# Designing a minibinder against precorrin-2 dehydrogenase

The target was precorrin-2 dehydrogenase from Actinomycetota, possibly a single domain of it.

Target sequence: MMLPLALDLSGRNVLVIGMGRMGAHKARQLLEAGARVHVISEALLVDVPEGVASLRVRTYEPGDLEGYFLVVSATANSAVNDQIVAEAHERNILLNVVDDPARCNFYFTAVHRDGDVVISVSSSGASPSLAQWVRHRVQEVLPVGLGRVAQTLREERAALHDQGKSTERDWSQRVQELTRDL

Starting binder: SPWEDMNREVLRMYKELAKMIKSIADYREMRREFMELMRRLERMRRNGASEEEFRELMEEFREWYRRWRERLA

Co-folded model of the target and the binder:
């Protein structure tokens, strides 16, 4: 059973191995999350995303995972992936091997974002297409403007806090008020 | 570390040139040269190259960067 989590990657060192289309896609996602993204790749089949912290031009070697919180392997080389999996397990590192859910200990999700409101869908690796289908259906039933509602509620809670007042209120009614006309 | 600072700086040079280049042929030529310099940097890092050797390679990156900036001007 997968535990759904939101990870704060700000300032965390993460490693992407392989710079093809999927490696670059994952690197961009990690950069958007605020991670310090490092890349090992012997070739750039696509360009390195803006903001990558370092690039090592070679193949993976045992020991390369040291110091990384999270690793994405975007290489198709089975022998290299065997070594990456063994090292990640030894070091208790979060590992995603692209297109190989059996080797992953975490999964990327299908995401809809409206400001700070985030909806993520996981099929626990069964089908990225199913996860996207579910995400689209949820997105279709949600009104536009939920991010603005979240921002309004954040500001109202901050104002109470700045006044020294309790933020322990029935916010569900305020949510209904702010969402009624969406 | 000096290696991390150098790696970050040469990546910055590369990304700047990539933004300036309009021709696919020029972009591929520039990237090929960058990748060869990066392979040399990694070999030097792994082999324990001296500070002088790193400074010499950094000067090669700067000359490569300058040549491309002038070519694209």
């Amino acid at each position: 059973m997968m535990l759904p989590l939101a990870l704060d990657l700000s300032g965390r060192n993460v490693l992407v191995i392989g710079m093809g289309r999927m490696g670059a896609h994952k690197a961009r996602q990690l950069l958007e999350a605020g991670a310090r993204v490092h890349v090992i790749s012997e070739a750039l089949l696509v360009d390195v995303p803006e903001g990558v912290a370092s690039l090592r031009v070679r193949t993976y070697e045992p020991g390369d995972l040291e110091g990384y919180f999270l690793v994405v392997s975007a290489t198709a080389n089975s022998a290299v992936n065997d070594q990456i999996v063994a090292e990640a397990h030894e070091r208790n590192i979060l590992l995603n091997v692209v297109d190989d859910p059996a080797r992953c200990n975490f999964y990327f999700t299908a995401v809809h974002r409206d400001g700070d409101v985030v909806i993520s869908v996981s099929s626990s690796g069964a089908s990225p297409s199913l996860a996207q289908w579910v995400r689209h259906r949820v997105q279709e039933v949600l009104p536009v403007g939920l991010g603005r509602v979240a921002q309004t509620l954040r500001e109202e809670r901050a104002a109470l806090h700045d006044q020294g007042k309790s933020t322990e209120r029935d916010w569900s009614q305020r949510v209904q008020e702010l969402t009624r006309d969406l | 570390s000096p290696w991390e600072d150098m790696n970050r700086e040469v990546l910055r040079m590369y990304k700047e040139l990539a933004k300036m280049i309009k021709s696919i042929a020029d972009y591929r030529e520039m990237r090929r040269e960058f990748m060869e310099l990066m392979r040399r940097l990694e070999r030097m890092r792994r082999n324990g190259a001296s500070e002088e050797e790193f400074r010499e390679l950094m000067e090669e990156f700067r000359e490569w960067y300058r040549r491309w900036r002038e070519r694209l001007a």

All structures and binding effects here are model predictions, and experiments might show something different.

1. With the swaps K19A and R46Q, computed binding went up. Binder Arg46 had formed a salt bridge with target Glu61, but also lay against the like-charged target Arg58. Neutral Gln46 hydrogen-bonded to Glu61 without that repulsion, which may have outweighed the loss of the salt bridge between binder Lys19 and target Glu50. This variant replaced the starting binder as the baseline, the best design so far.

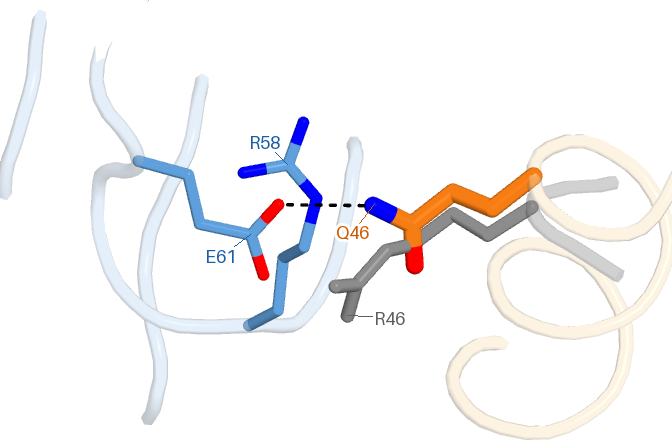
R46Q beside target Arg58 and Glu61, with the old side chain gray, the new one orange and target residues blue. Each close-up shows one of several predicted models, with close polar atoms joined by dashes; the text goes by what most predictions agree on, which may be fewer bonds.

2. M35S with E42D came out far behind in the prediction, and the baseline was kept. Binder Met35 had rested on target Ala43, Leu44 and Val57, while binder Glu42 lay along target Arg56 and Arg58, pairing with the latter's charge. The shorter replacements may have fallen short of these partners, but the variant could not be placed reliably.

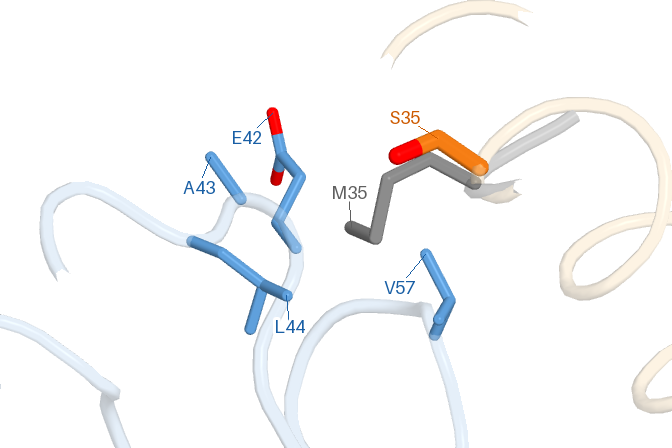
M35S overlaid on the baseline pose, near target Glu42, Ala43, Leu44 and Val57.

3. E4Y, M38V and Q46N together were predicted to be strongly deleterious and were dropped. No dependable binding mode emerged. The swaps removed the charge pairing binder Glu4 with target Arg36, shortened the side chain covering target Leu55 and Val57, and shortened the one reaching target Glu61. Any of these could have mattered.

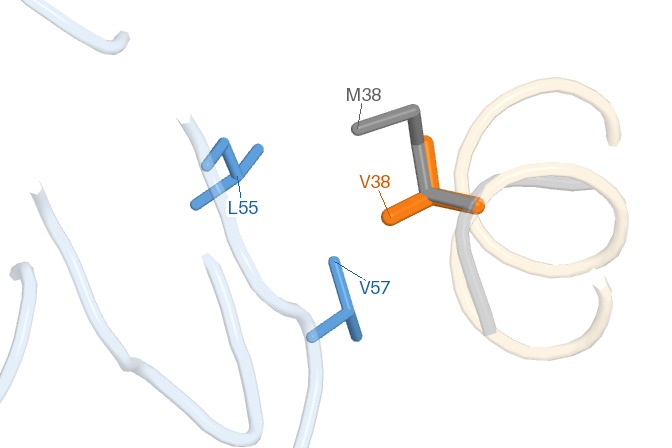
M38V overlaid on the baseline pose, near target Leu55 and Val57.

4. M35Y alone made the modelled interaction much weaker and was rejected. Binder Tyr35 touched target Leu44 and hydrogen-bonded to its backbone, but lacked methionine's contacts with target Ala43 and Val57. Around target Asp47, binder Tyr27 gained a hydrogen bond, while Tyr14 lost its packing and Lys15 its salt bridge. The rigid ring may have unsettled the wider interface.

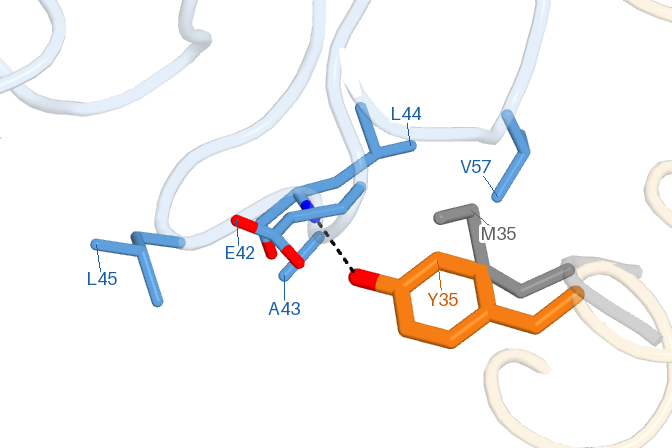
M35Y with target Glu42, Ala43, Leu44, Leu45 and Val57.

5. Computed binding went down sharply with E4R and R45Q, leaving the baseline in place. Glutamine removed the binder's positive charge at position 45, near target Arg56 and Arg58, but arginine at position 4 reversed the charge that had paired with target Arg36. That reversal was a plausible cause, although the variant's placement was too uncertain to tell.

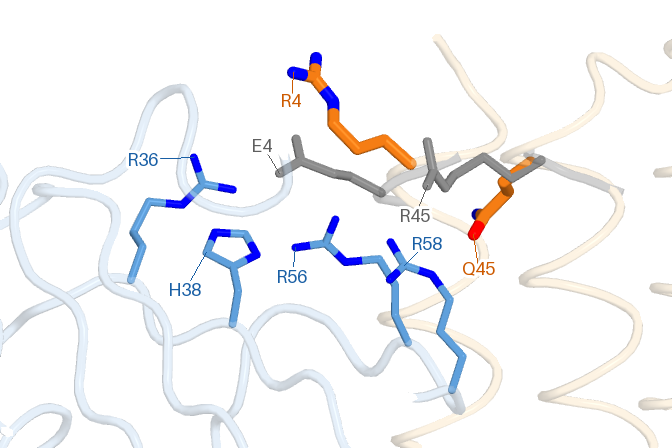
R45Q and E4R overlaid on the baseline pose, with target Arg36, His38, Arg56 and Arg58.

6. K15W came out ahead in the prediction and entered the baseline. Like the lysine, binder Trp15 hydrogen-bonded to the backbone of target Val48, and it also spread across the target loop at Pro49, Glu50, Gly51 and Val52. The lysine's salt bridge to target Asp47 was lost, but binder Arg31 formed one instead and Tyr27 added a hydrogen bond there. The broad ring probably helped by covering the loop while keeping a hydrogen-bond donor.

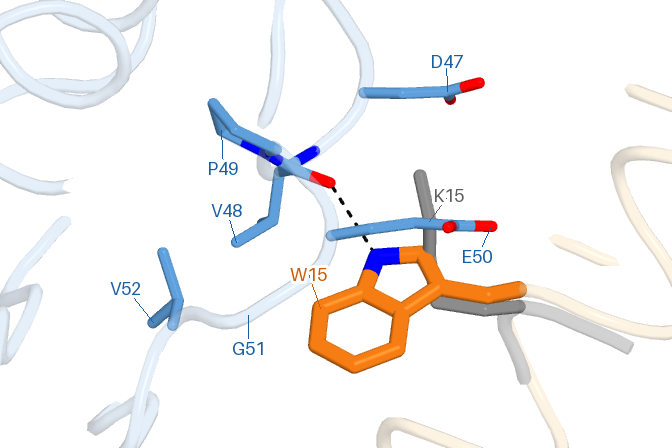
K15W against the target loop from Asp47 to Val52.

7. The modelled interaction got stronger with A19K, M35E and E60K, and all were carried forward. Binder Lys19 regained its salt bridge to target Glu50, while Lys60 made no lasting contact. Binder Glu35 gave up target Val57, stayed against Ala43 and Leu44, and hydrogen-bonded to the Leu44 backbone. Binder Tyr14 moved from target Asp47 to Val48, and binder Arg31 traded its Asp47 salt bridge for a hydrogen bond to the target Leu45 backbone. No single swap could be credited.

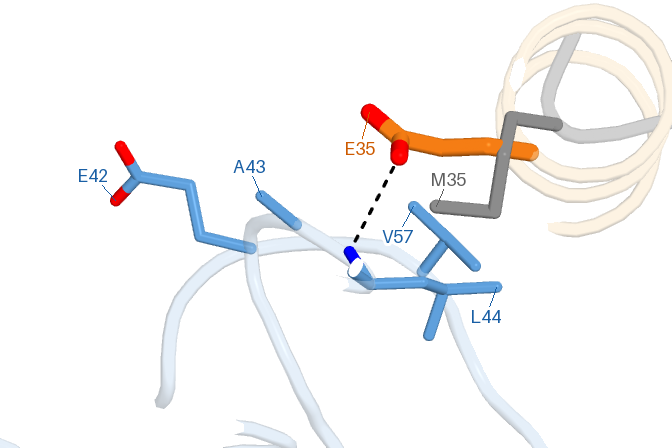
M35E with target Glu42, Ala43, Leu44 and Val57.

8. E59R was predicted to be neutral and was not adopted. Neither side chain at this position in the binder's third helix engaged the target, which probably explained why the charge reversal mattered so little.

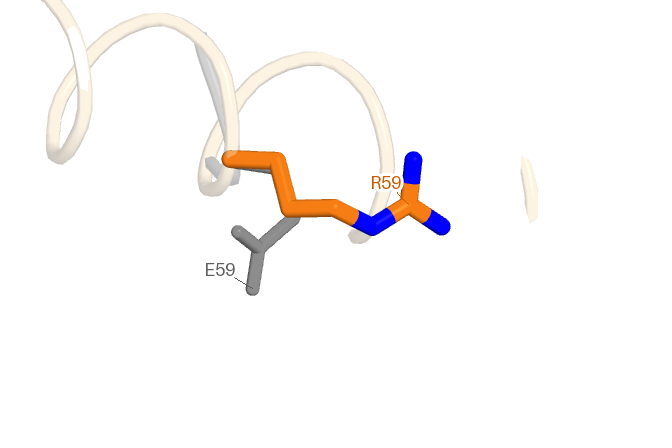
E59R, with no target residue near enough to draw.

9. A18K, M44L and E70R sent computed binding far down and were discarded. None of the original binder residues had held a steady target contact, and the variant had no trustworthy pose, so contacts did not explain the result. A long, charged lysine might have fitted poorly in the space left by Ala18.

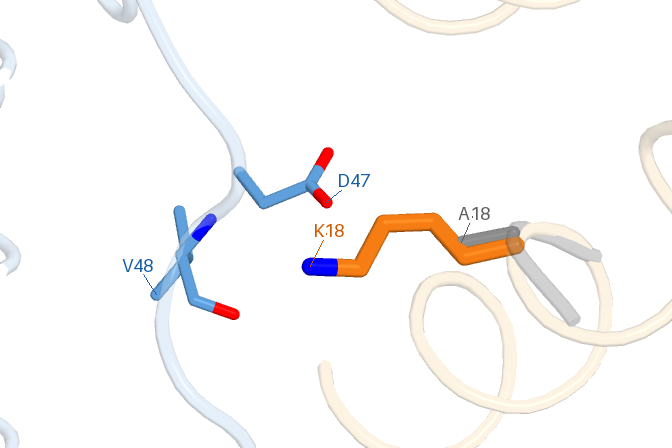
A18K overlaid on the baseline pose, near target Asp47 and Val48.

10. W3P, V10G and W68F came out far behind in the prediction, so the baseline stood. These binder positions had no persistent target contacts in the baseline, and the variant's binding mode was uncertain. Proline and glycine can destabilize helices, and phenylalanine fills less space than tryptophan, so the binder's own fold may have suffered.

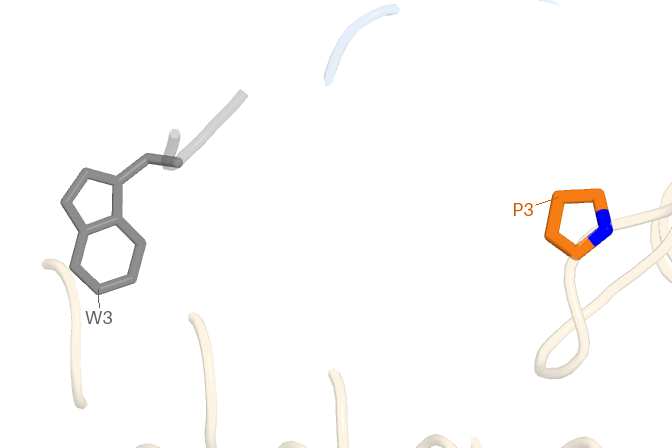
W3P overlaid on the baseline pose, with no target residue near enough to draw.

11. R31H left computed binding about the same and was not kept. Binder Arg31 had lain along target Leu44, Leu45 and Val46, hydrogen-bonding to the backbones of the leucines. His31 stayed against Leu44 and bonded to the Val46 backbone instead, apparently an adequate substitute.

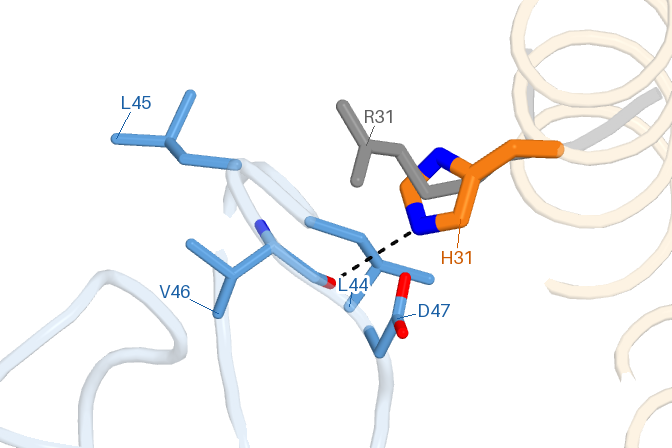
R31H beside target Leu44, Leu45, Val46 and Asp47.

12. With W15K, E35M and Q46K, the modelled interaction got much weaker, and the baseline was retained. Binder Lys15 recovered the salt bridge to target Asp47 but covered less of the loop. Binder Met35 regained target Val57 but lost the hydrogen bond to Leu44, and binder Lys46 paired with target Glu61 while bringing positive charge back beside Arg58. Binder Tyr14 and Arg31 also lost backbone hydrogen bonds. The added salt bridges apparently could not compensate for largely undoing the earlier changes.

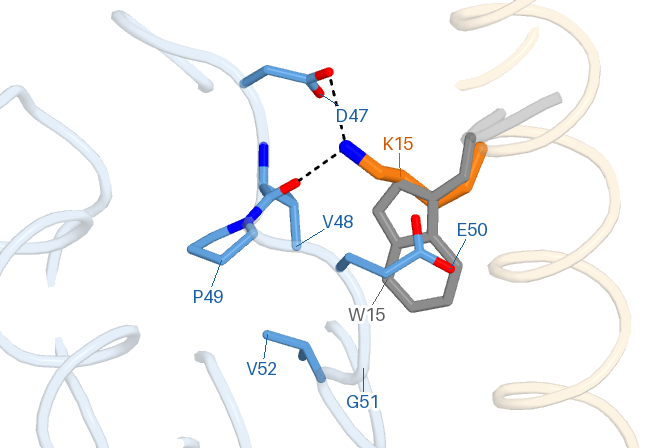
W15K against the target loop from Asp47 to Val52.

13. I24P with R31H was predicted to be neutral, and neither swap was adopted. Binder position 24 stayed clear of the target. This time binder His31 only rested on target Leu44, and binder Glu35 lost its hydrogen bond to that residue's backbone. Those backbone bonds therefore seemed dispensable.

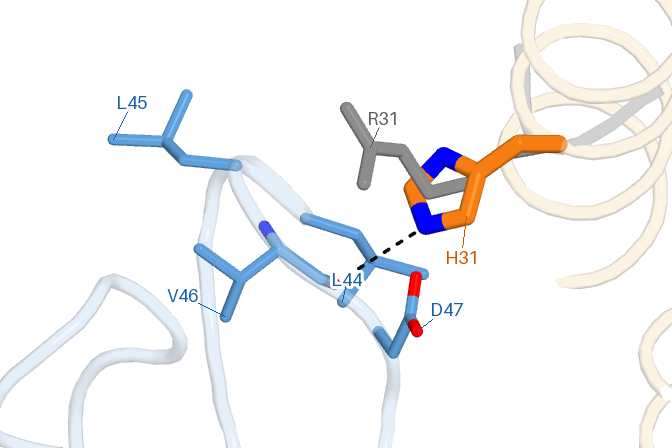
R31H with target Leu44, Leu45, Val46 and Asp47.

14. W15H, Y27K and R31I came out level with the baseline in the prediction, so it stayed. Binder His15 touched target Val48 and Glu50 without tryptophan's hydrogen bond, and binder Ile31 kept only the packing on target Leu44. Target Asp47 gained a salt bridge from binder Lys27, replacing the tyrosine's contacts, and a hydrogen bond from binder Tyr14. Binder Glu35 shifted from target Ala43 to Val57. Gains and losses may have cancelled.

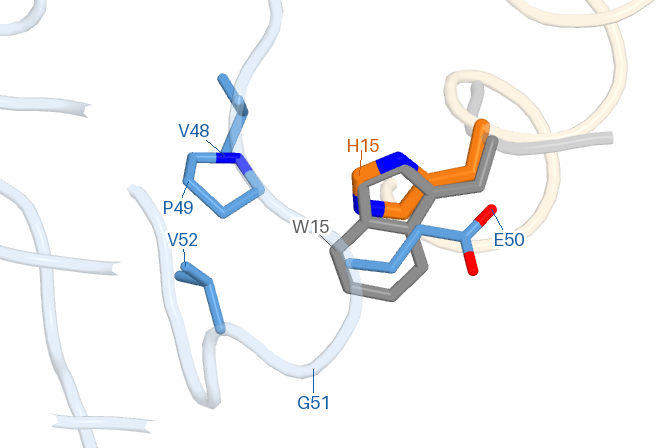
W15H against the target loop from Val48 to Val52.

15. Computed binding was essentially unchanged by R12E and E59R, which were left out. Neither binder position engaged the target before or after, consistent with the tolerance of E59R alone.

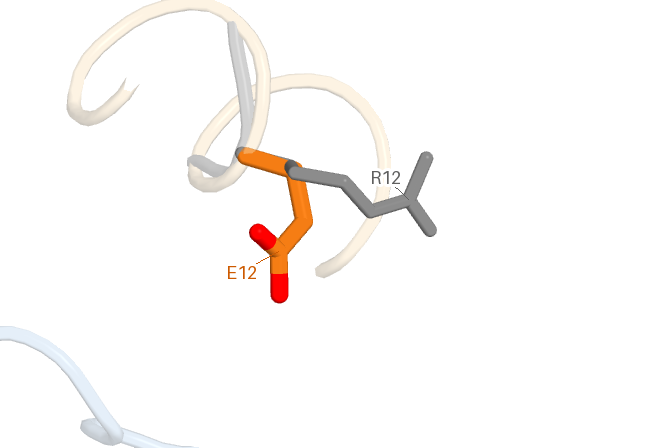
R12E, with no target residue near enough to draw.

16. W3P and A18K were predicted to be strongly deleterious and were rejected. Neither original binder residue had steady target contacts in the baseline, and the variant found no reliable pose, so the cause was unclear. Each swap had appeared in an earlier large decline, but neither was tested alone.

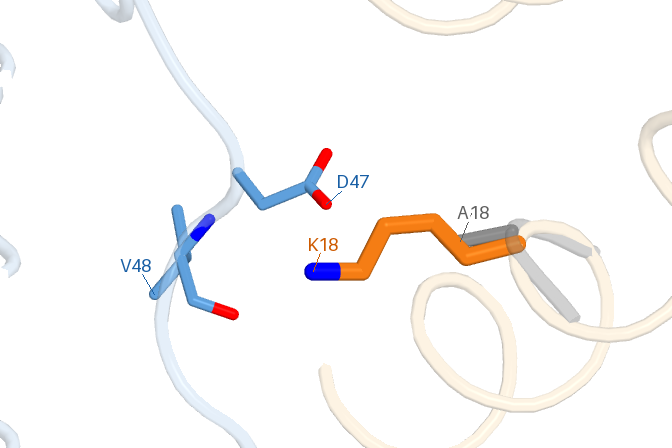
A18K overlaid on the baseline pose, beside target Asp47 and Val48.

17. E35F with Q46G made the modelled interaction far weaker, and the baseline held. Binder Phe35 covered target Ala43, Leu44 and Val57 but lacked the backbone hydrogen bond, while binder Gly46 lost target Glu61 and may have loosened its helix. Binder Tyr14 slipped from target Val48 back to Asp47, and binder Phe34 left target Leu55. As with tyrosine, a ring at position 35 may have disturbed the fit, though here the glycine could have been responsible.

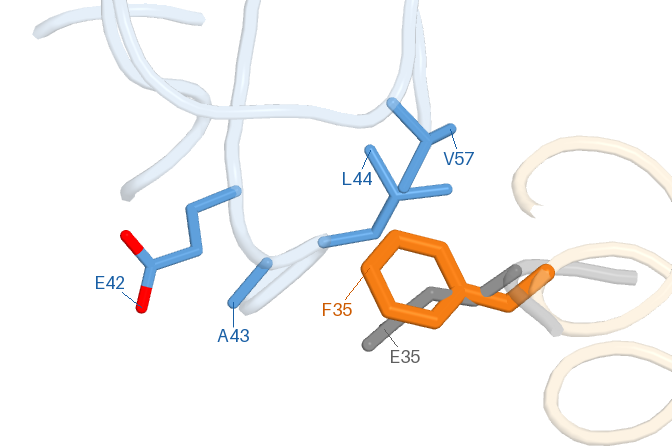
E35F with target Glu42, Ala43, Leu44 and Val57.

The best design overall was variant 7, which differed from the start by K15W, M35E, R46Q and E60K. It came out far ahead of the starting binder in the prediction, with a confidently modelled interface.

Final binder: SPWEDMNREVLRMYWELAKMIKSIADYREMRREFEELMRRLERMRQNGASEEEFRELMEKFREWYRRWRERLA

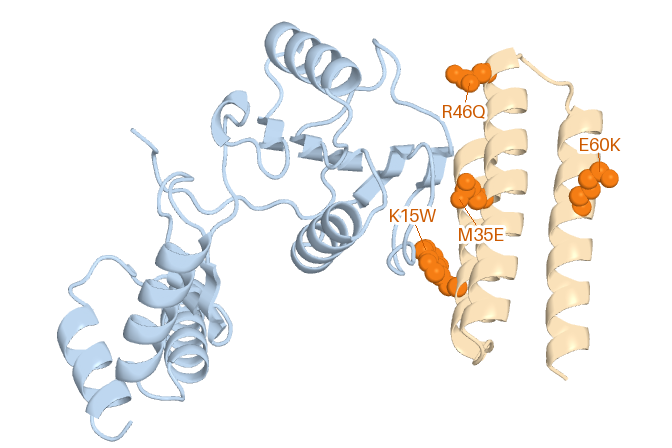
The final complex, with the target pale blue, the binder pale orange and side chains that differ from the start as orange spheres.

The predictions favored a binder whose first two helices covered the target's loop and strand from Glu42 to Arg58. In the final design, binder Leu11, Phe34 and Met38 supplied hydrophobic packing around target Leu55, and binder Asn7 bonded to its backbone. Along the loop, the predictions favored tryptophan at binder position 15, the only improvement isolated by a single swap, although histidine was tolerated alongside other changes. Binder Tyr14 met target Val48, a hydrogen-bond donor or positive charge at position 27 met target Asp47, and Lys19 met target Glu50. Position 31 accepted arginine, histidine or isoleucine, each resting on target Leu44, while position 35 fared best with a long, flexible side chain, glutamate or methionine. Near target Arg58 and Glu61, the favored designs had acidic Glu42 and neutral Gln46 on the binder.

The predictions argued against aromatic rings at binder position 35, most directly tyrosine. With less certainty, because the swaps came in groups, they also disfavored positive charge at positions 4, 18 and 46, shorter side chains at 35, 38, 42 and 46, and proline at 3 or glycine at 10.